User: The target is a UBN2_3 domain-containing protein from asterids, possibly just one domain of it.

Target sequence: MASRAPCTFNIGNQTSTIETLTGTNFKRWKEDIGIQLGLMDLDIVLRKDEFPKPTEQSSIDEKAKYEKWKRVNCLCLMIIKRSISHNLIGALPEIEKAKKFFDDIAEKYQVI

Starting nanobody, numbered sequentially rather than by an antibody scheme: EVQLVESGGGLVQAGGSLRLSCVASGITIEDLFMAWYRQPPGNERDWVATILEERTVYADSVKGRFTVSRDNAKNTLYLQMNSLEPEDTATYYCWDKYNDIWGQGTLVTVSS

A model of the two together, with the target as the first chain:
């Protein structure tokens, strides 16, 4: 079984190492946020598509996986938003999916 | 087929050094989220260190003594272990988070 250390203990220490995105540090910010999300096991919503929305015919397991996906997406999005400076966050659209939000930031602030 | 193969373990006296290697085949490890874990005899697997792109983070118990590095040309992840202590005795595993692939492990025994 793979141990998920950031979910168990070191999250606070990892959080303190992320530089706030300011428009001039995109590469460092992307690396820092990527490590923190990966250690917290929240990065999957940035790499893979959302689980299909459940129907009444969906199993209990399928419904639970979808609800977990939504919760992980919400947490991932909140962490990304907290890591963005006040000056920049106001210029970004409200986006419900963490993957699209993250990709839009990458497109806007990539160095050349 | 995707494989990670660890090597470099062995018996070493306290205060000594070892370098572990994790050679990947079937995937390219450049820029991947990879980690080292260790499992002490009779205990659960503990997180040791993580690398994503050029960023590394370490468990408090190994910080300052262990260094993770990646050689993209050799498709190999390394763990340099210095100032080894008996408490570092464990089977060490490398992990590719994105593909959820573990190596078979390499045993490190640190004698007092």
């Amino acid at each position: 079984m793979a141990s998920r250390a950031p979910c168990t203990f070191n999250i606070g220490n990892q959080t303190s190492t992320i530089e706030t995105l300011t428009g001039t540090n995109f590469k460092r910010w992307k690396e820092d946020i990527g490590i923190q999300l990966g250690l917290m096991d929240l990065d999957i919503v940035l790499r893979k598509d959302e689980f299909p929305k459940p129907t009444e015919q969906s199993s209990i397991d399928e419904k639970a996986k979808y609800e977990k996906w939504k919760r992980v997406n919400c947490l991932c999005l909140m962490i990304i938003k907290r890591s963005i400076s006040h000056n920049l966050i106001g210029a970004l659209p409200e986006i419900e999916k963490a993957k699209k939000f993250f990709d839009d930031i990458a497109e806007k602030y990539q160095v050349i | 087929e995707v494989q990670l193969v660890e090597s470099g373990g062995g018996l070493v006296q306290a205060g000594g050094s070892l370098r572990l290697s994790c050679v990947a085949s079937g995937i390219t490890i450049e820029d991947l989220f990879m980690a080292w874990y260790r499992q002490p005899p009779g205990n659960e697997r503990d997180w040791v260190a993580t690398i994503l792109e050029e960023r590394t983070v370490y468990a408090d118990s190994v910080k300052g003594r262990f260094t993770v590095s990646r050689d993209n040309a050799k498709n190999t992840l390394y763990l340099q272990m210095n100032s080894l202590e008996p408490e570092d005795t464990a089977t060490y595993y490398c992990w590719d988070k994105y593909n959820d692939i573990w190596g078979q492990g390499t045993l490190v025994t640190v004698s007092s």

Reply: Every structure and effect on binding described here is computed, not measured in a laboratory.

User: The binder's F33, in CDR1, rests against target I35, G38 and L39. Is the F33->L variant predicted to be a poorer binder than the starting design?

Reply: No, it is predicted to bind better, and it becomes the baseline. L33 only grazes target G34, I35 and G38, but binder T50 now meets I35, E54 gains a backbone hydrogen bond to E31, and K97 packs against D41. The smaller side chain may let its neighbours settle closer.

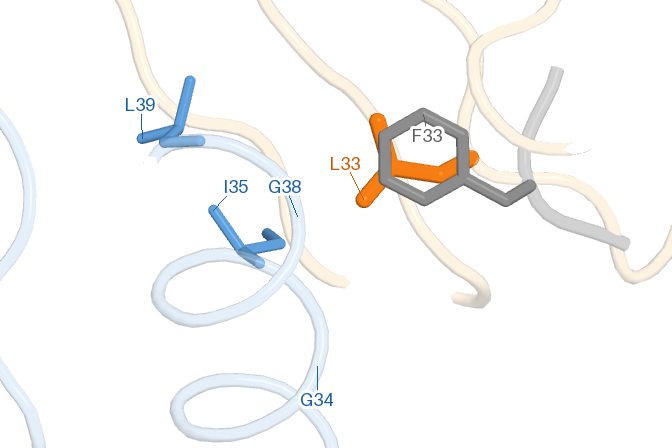
F33->L beside target G34, I35, G38 and L39, with the old side chain gray, the new one orange and target residues blue. These views use one predicted model apiece and draw its polar contacts as dashes; the text follows the consensus of the predictions, so the two can differ.

User: Binder L33 lightly touches target G34, I35 and G38. If we make L33->I, do we lose predicted affinity?

Reply: Yes, it falls sharply, and the model finds no reliable binding arrangement. Isoleucine is the same size as leucine but branches next to the backbone, so shape probably matters here.

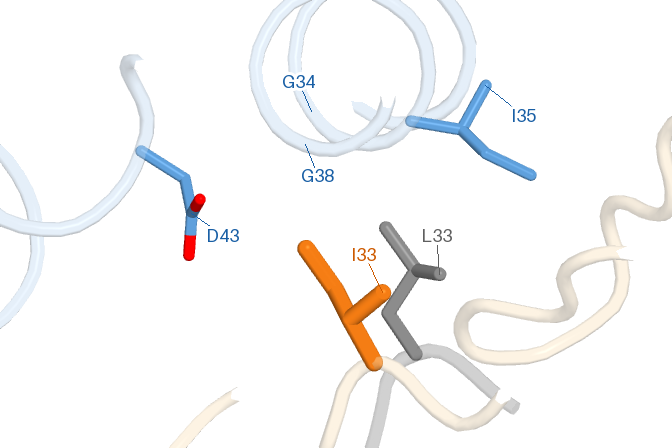
L33->I with target G34, I35, G38 and D43.

User: In CDR2, binder E53 forms salt bridges with target K27 and K30 while lying against the like-charged E31. Does E53->G improve predicted binding?

Reply: Yes, it goes up, and the edit joins the baseline. G53 hardly meets target E31, while binder L52 now packs there and E54 no longer crowds its charge. Binder R55 loses contact with I35, and Y98 with D43. Less repulsion and more room near E31 plausibly outweigh the lost salt bridges.

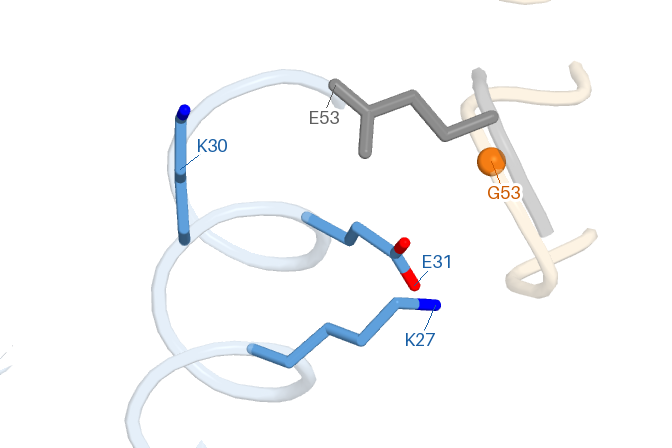
E53->G with target K27, K30 and E31.

User: Binder A59, in CDR2, has no consistent target contact. Would the model prefer the A59->V variant over the baseline?

Reply: No, neither is predicted to bind better, so A59 stays. Valine just brushes target N13, apparently too little to matter.

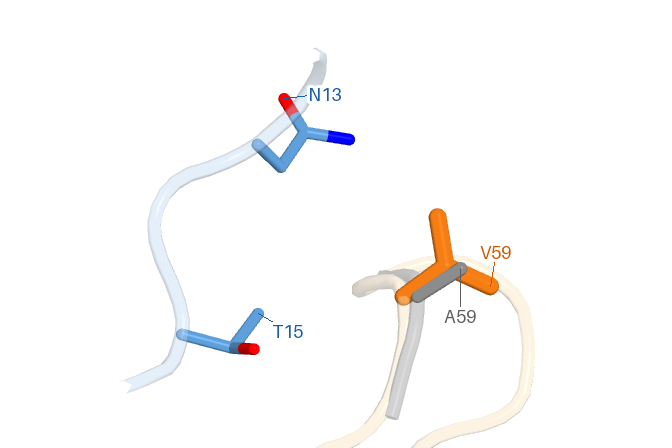
A59->V with target N13 and T15.

User: Binder L52, in CDR2, sits against target E31, G34 and I35. Claim: the L52->Y variant binds better than the baseline. Agree or disagree?

Reply: Disagree; it is predicted to bind worse. Tyrosine reaches the same three residues, while binder K97 stops packing against target D41. A rigid ring may fit this stretch of helix less well, though the contacts alone don't settle that.

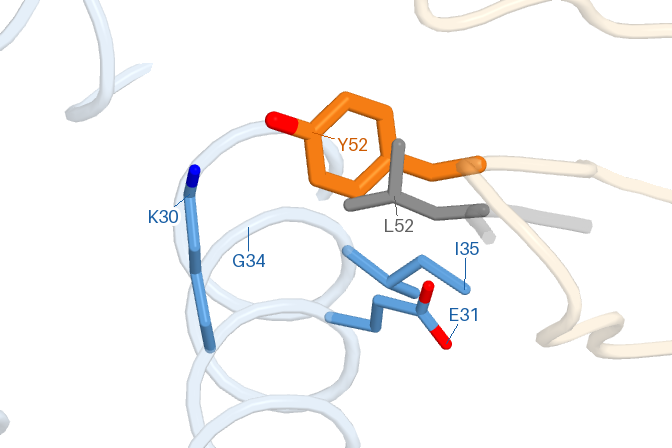
L52->Y with target K30, E31, G34 and I35.

User: Binder G53 makes only glancing contact with target E31. Is the G53->R variant expected to be a poorer binder than the baseline?

Reply: Yes, a poorer one in the prediction. Arginine lies against target E31 without forming a salt bridge, and E31 loses both its packing with binder L52 and its backbone hydrogen bond with E54. Since glycine beats both glutamate and arginine, space or backbone freedom seems more important here than charge.

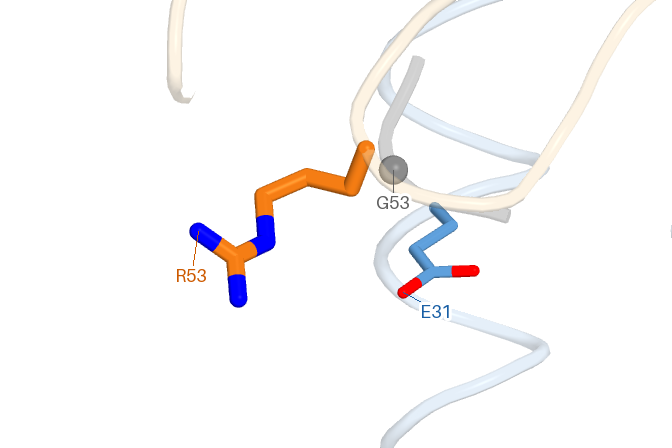
G53->R with target E31.

User: Binder L33 skims target G34, I35 and G38. If we make L33->M, does computed affinity drop?

Reply: Yes, it falls. Methionine presses on target I35, G38 and L39, as phenylalanine does in the starting design, and the contacts of binder T50 with I35 and K97 with D41 disappear. A longer side chain may hold the surrounding surfaces apart.

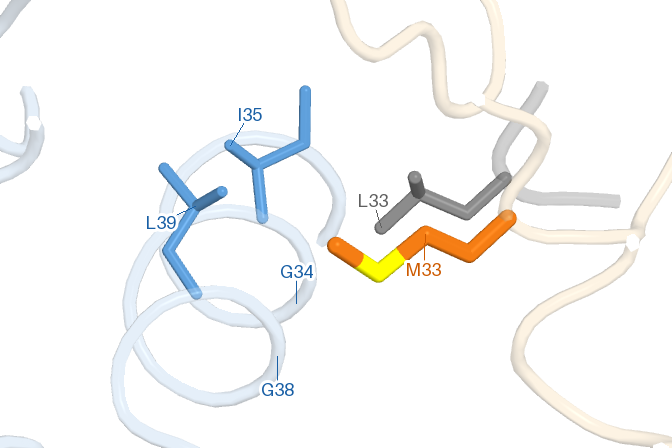
L33->M with target G34, I35, G38 and L39.

User: With that same light contact between binder L33 and target G34, I35 and G38, does L33->R make the nanobody bind better?

Reply: No, it is predicted to bind far worse, with no dependable docked structure. A long, charged side chain probably suits this nonpolar patch poorly, as it would shed water without an obvious partner.

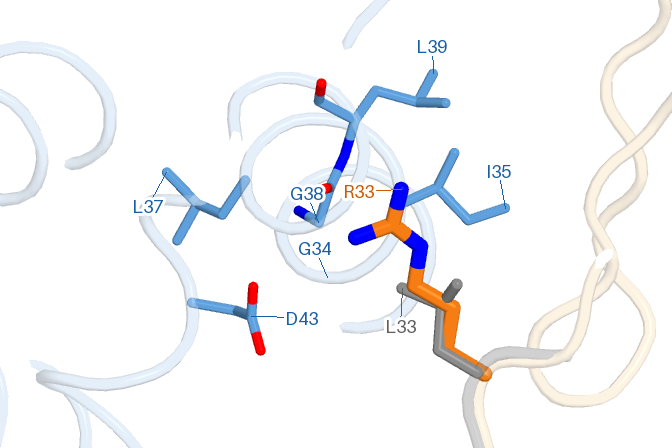
L33->R overlaid on the baseline's pose, with target G34, I35, L37, G38, L39 and D43.

User: Binder L52 covers target E31, G34 and I35. Would the L52->I variant be preferred over the baseline?

Reply: No, the baseline is predicted to bind better. Isoleucine keeps target E31 and I35 but loses G34. Glycine leaves a shallow hollow on a helix, which a side chain branching so early may fail to reach.

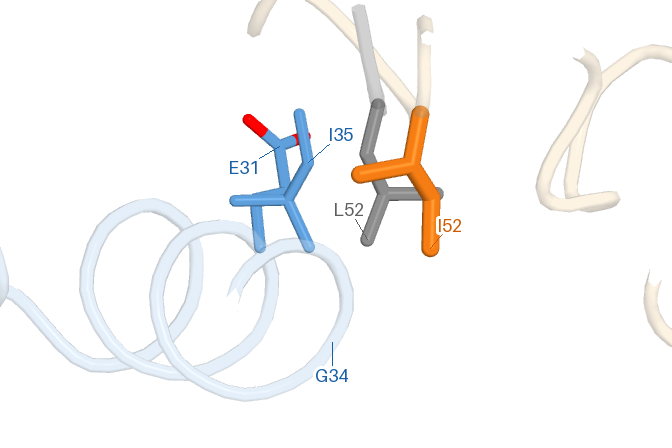
L52->I with target E31, G34 and I35.

User: Binder V57, in CDR2, contacts target S16 and I35. Claim: the V57->S variant is a better binder than the baseline. Agree or disagree?

Reply: Disagree; it is predicted to be about equal, so V57 stays. Serine only grazes target S16, I35 and L39. Binder E54 loses its salt bridge to K27, and K97 its packing on D41. Those contacts, like valine's own, appear to contribute little individually.

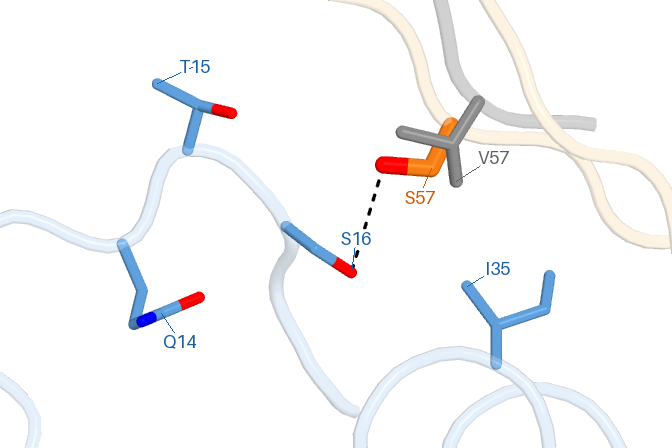
V57->S with target Q14, T15, S16 and I35.

User: Binder A59 makes no lasting contact with the target. Is the A59->P variant a poorer binder than the baseline?

Reply: No, the model rates it as equivalent, and the baseline is unchanged. Proline makes no regular contact either, suggesting that this position lies outside the working interface.

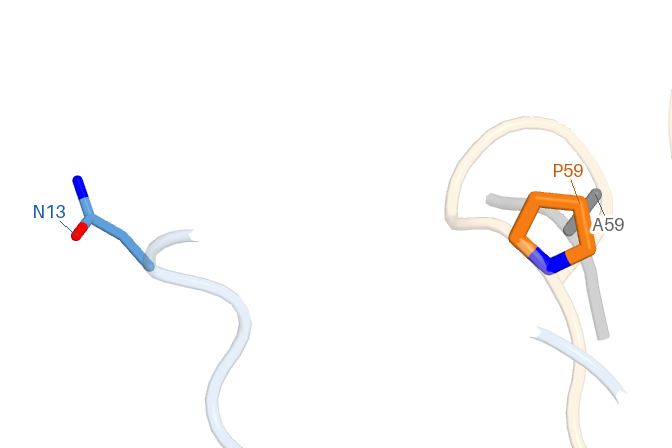
A59->P with target N13.

User: Binder V57 leans on target S16 and I35. If we make V57->R, do we lose affinity?

Reply: No, we are predicted to gain it, and R57 enters the baseline. It hydrogen-bonds to target T17 and Q36 and packs against T17, I35 and L39. Its long stem probably covers nonpolar surface while its tip reaches polar partners that valine and serine cannot.

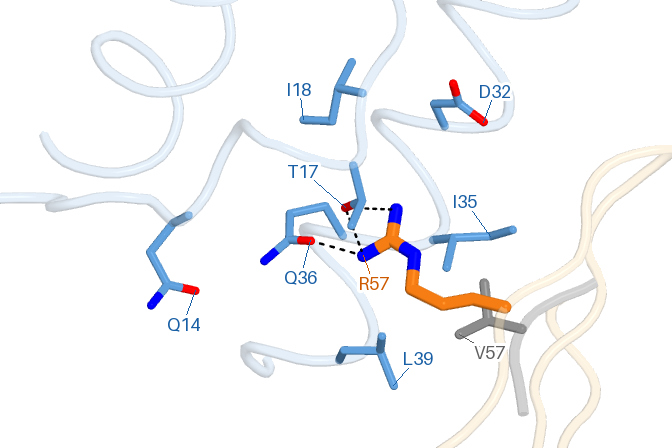
V57->R with target Q14, T17, I18, D32, I35, Q36 and L39.

User: Binder L33 still just touches target G34, I35 and G38. Does L33->K improve predicted binding?

Reply: No, it becomes far worse, and the model cannot place the binder with confidence. As with arginine, burying a charge against this patch is the likely problem.

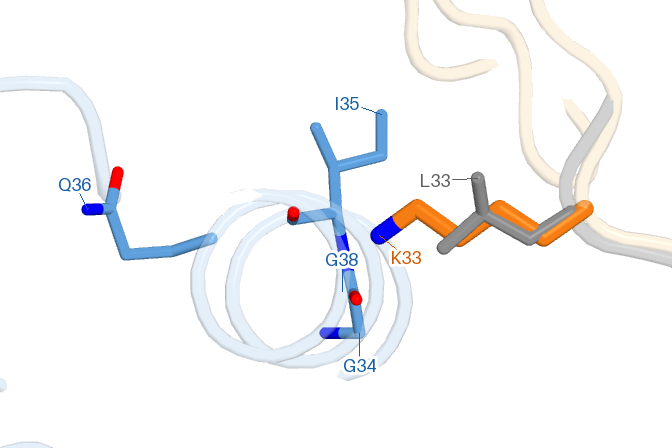
L33->K overlaid on the baseline's pose, with target G34, I35, Q36 and G38.

User: In CDR3, binder Y98 lies against target R47. Would the Y98->D variant be preferred for engaging the target?

Reply: No, the baseline is predicted to bind better. Aspartate forms a salt bridge with target R47, and binder K97 is no longer close to that like charge. However, D98 sits near the acidic target D43. That repulsion and the loss of the ring's packing may outweigh the gains.

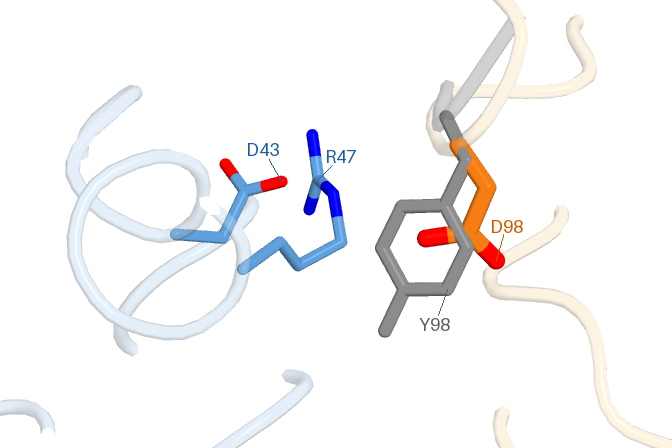
Y98->D with target D43 and R47.

User: Binder L52 nestles against target E31, G34 and I35. Claim: the L52->N variant binds better than the baseline. Agree or disagree?

Reply: Disagree; it is predicted to bind far worse, and no trustworthy complex emerges. Asparagine is close to leucine in size but polar, which suggests that this spot needs a hydrophobic side chain.

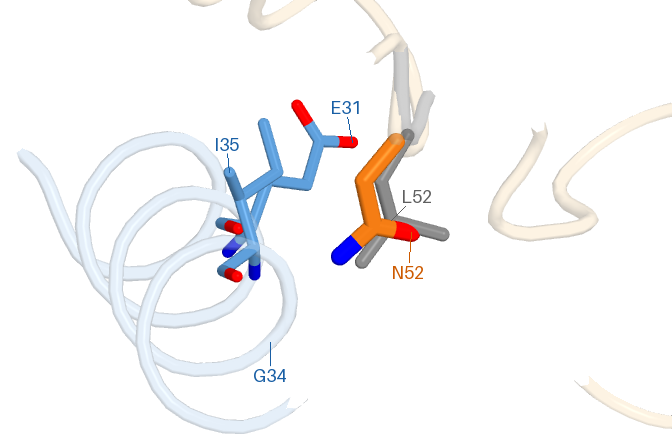
L52->N overlaid on the baseline's pose, with target E31, G34 and I35.

User: Binder R55, in CDR2, forms salt bridges with target E19 and D32, and packs against E31 and the like-charged R28. Is the R55->Y variant a poorer binder than the baseline?

Reply: Yes, a much poorer one in the prediction, with no convincing placement on the target. Tyrosine cannot form either salt bridge, and its bulky ring may be hard to fit among these charged residues.

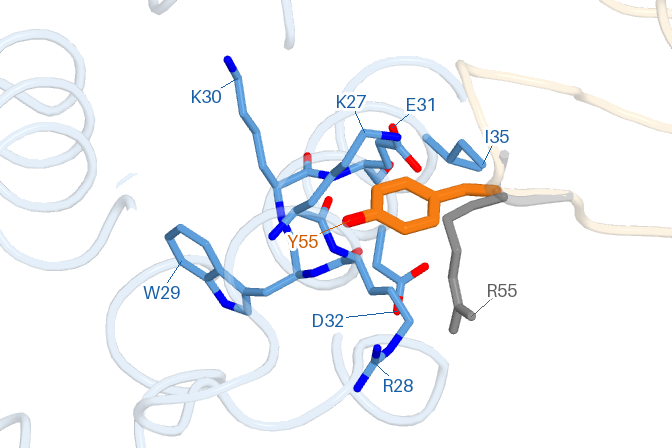
R55->Y overlaid on the baseline's pose, with target K27, R28, W29, K30, E31, D32 and I35.

User: Binder R55 pairs with target E19 and D32 and touches R28 and E31. If we make R55->E, do we lose affinity?

Reply: Yes, predicted affinity falls. Glutamate forms a salt bridge with target R28 but lies against the acidic E31 and D32. Binder R57 gives up its hydrogen bond and packing with T17 and pairs with D32. This mostly acidic site seems to favor a positive charge, though the pairing with R28 may explain why glutamate does less harm than tyrosine.

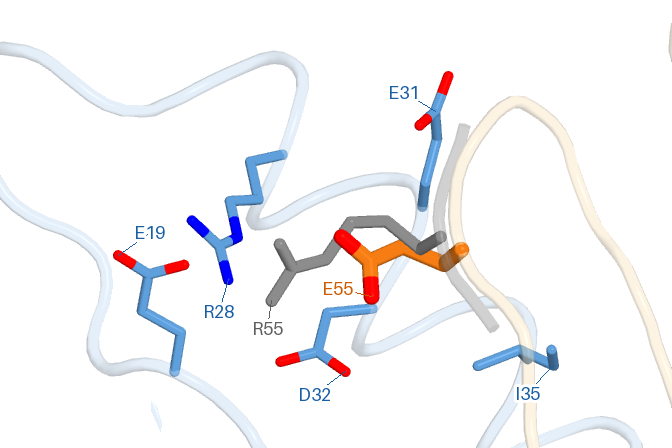
R55->E with target E19, R28, E31, D32 and I35.

User: Binder L52 is in contact with target E31, G34 and I35. Does L52->M make the nanobody bind better?

Reply: No, predicted binding stays about the same, so L52 remains. Methionine loses target E31 but keeps G34 and I35. A flexible hydrophobic chain can apparently cover that pair about as well as leucine.

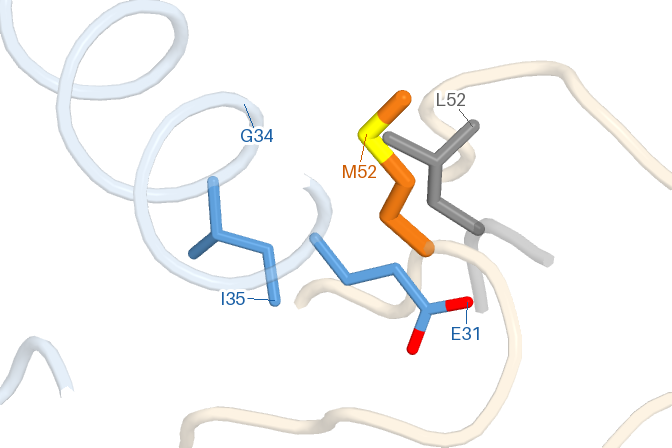
L52->M with target E31, G34 and I35.

User: Which design is best overall?

Reply: The one carrying F33->L + E53->G + V57->R. It is predicted to bind far better than the starting nanobody, with moderate confidence in the modelled interface.

Its sequence: EVQLVESGGGLVQAGGSLRLSCVASGITIEDLLMAWYRQPPGNERDWVATILGERTRYADSVKGRFTVSRDNAKNTLYLQMNSLEPEDTATYYCWDKYNDIWGQGTLVTVSS

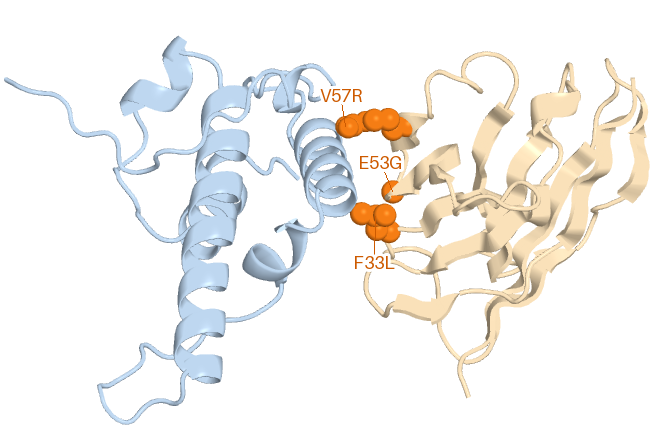
The final complex, with the target pale blue, the binder pale orange and side chains that differ from the start as orange spheres.

User: What does this target want from a binder?

Reply: The predictions favor nonpolar cover over the target helix at G34, I35, G38 and L39, with polar partners around it. Binder position 52 does best with leucine or methionine, and position 33 with leucine, despite its light contact. Binder W47 and T50 also cover L39 and I35, though neither is varied here.

Around that core, the model prefers glycine at binder position 53, arginine at 55 for target E19 and D32, and arginine at 57 for T17 and Q36. Tyrosine beats aspartate at 98, against target R47. Binder E54 pairs with K27, and K97 with D41 and D43, both untested by edits. Position 59 appears indifferent.

The predictions argue most strongly against positive charge or isoleucine at binder position 33, asparagine at 52 and tyrosine at 55. They also disfavor phenylalanine or methionine at 33, tyrosine or isoleucine at 52, long charged side chains at 53, and acids at 55 or 98, where a new salt bridge comes with a like-charged neighbour.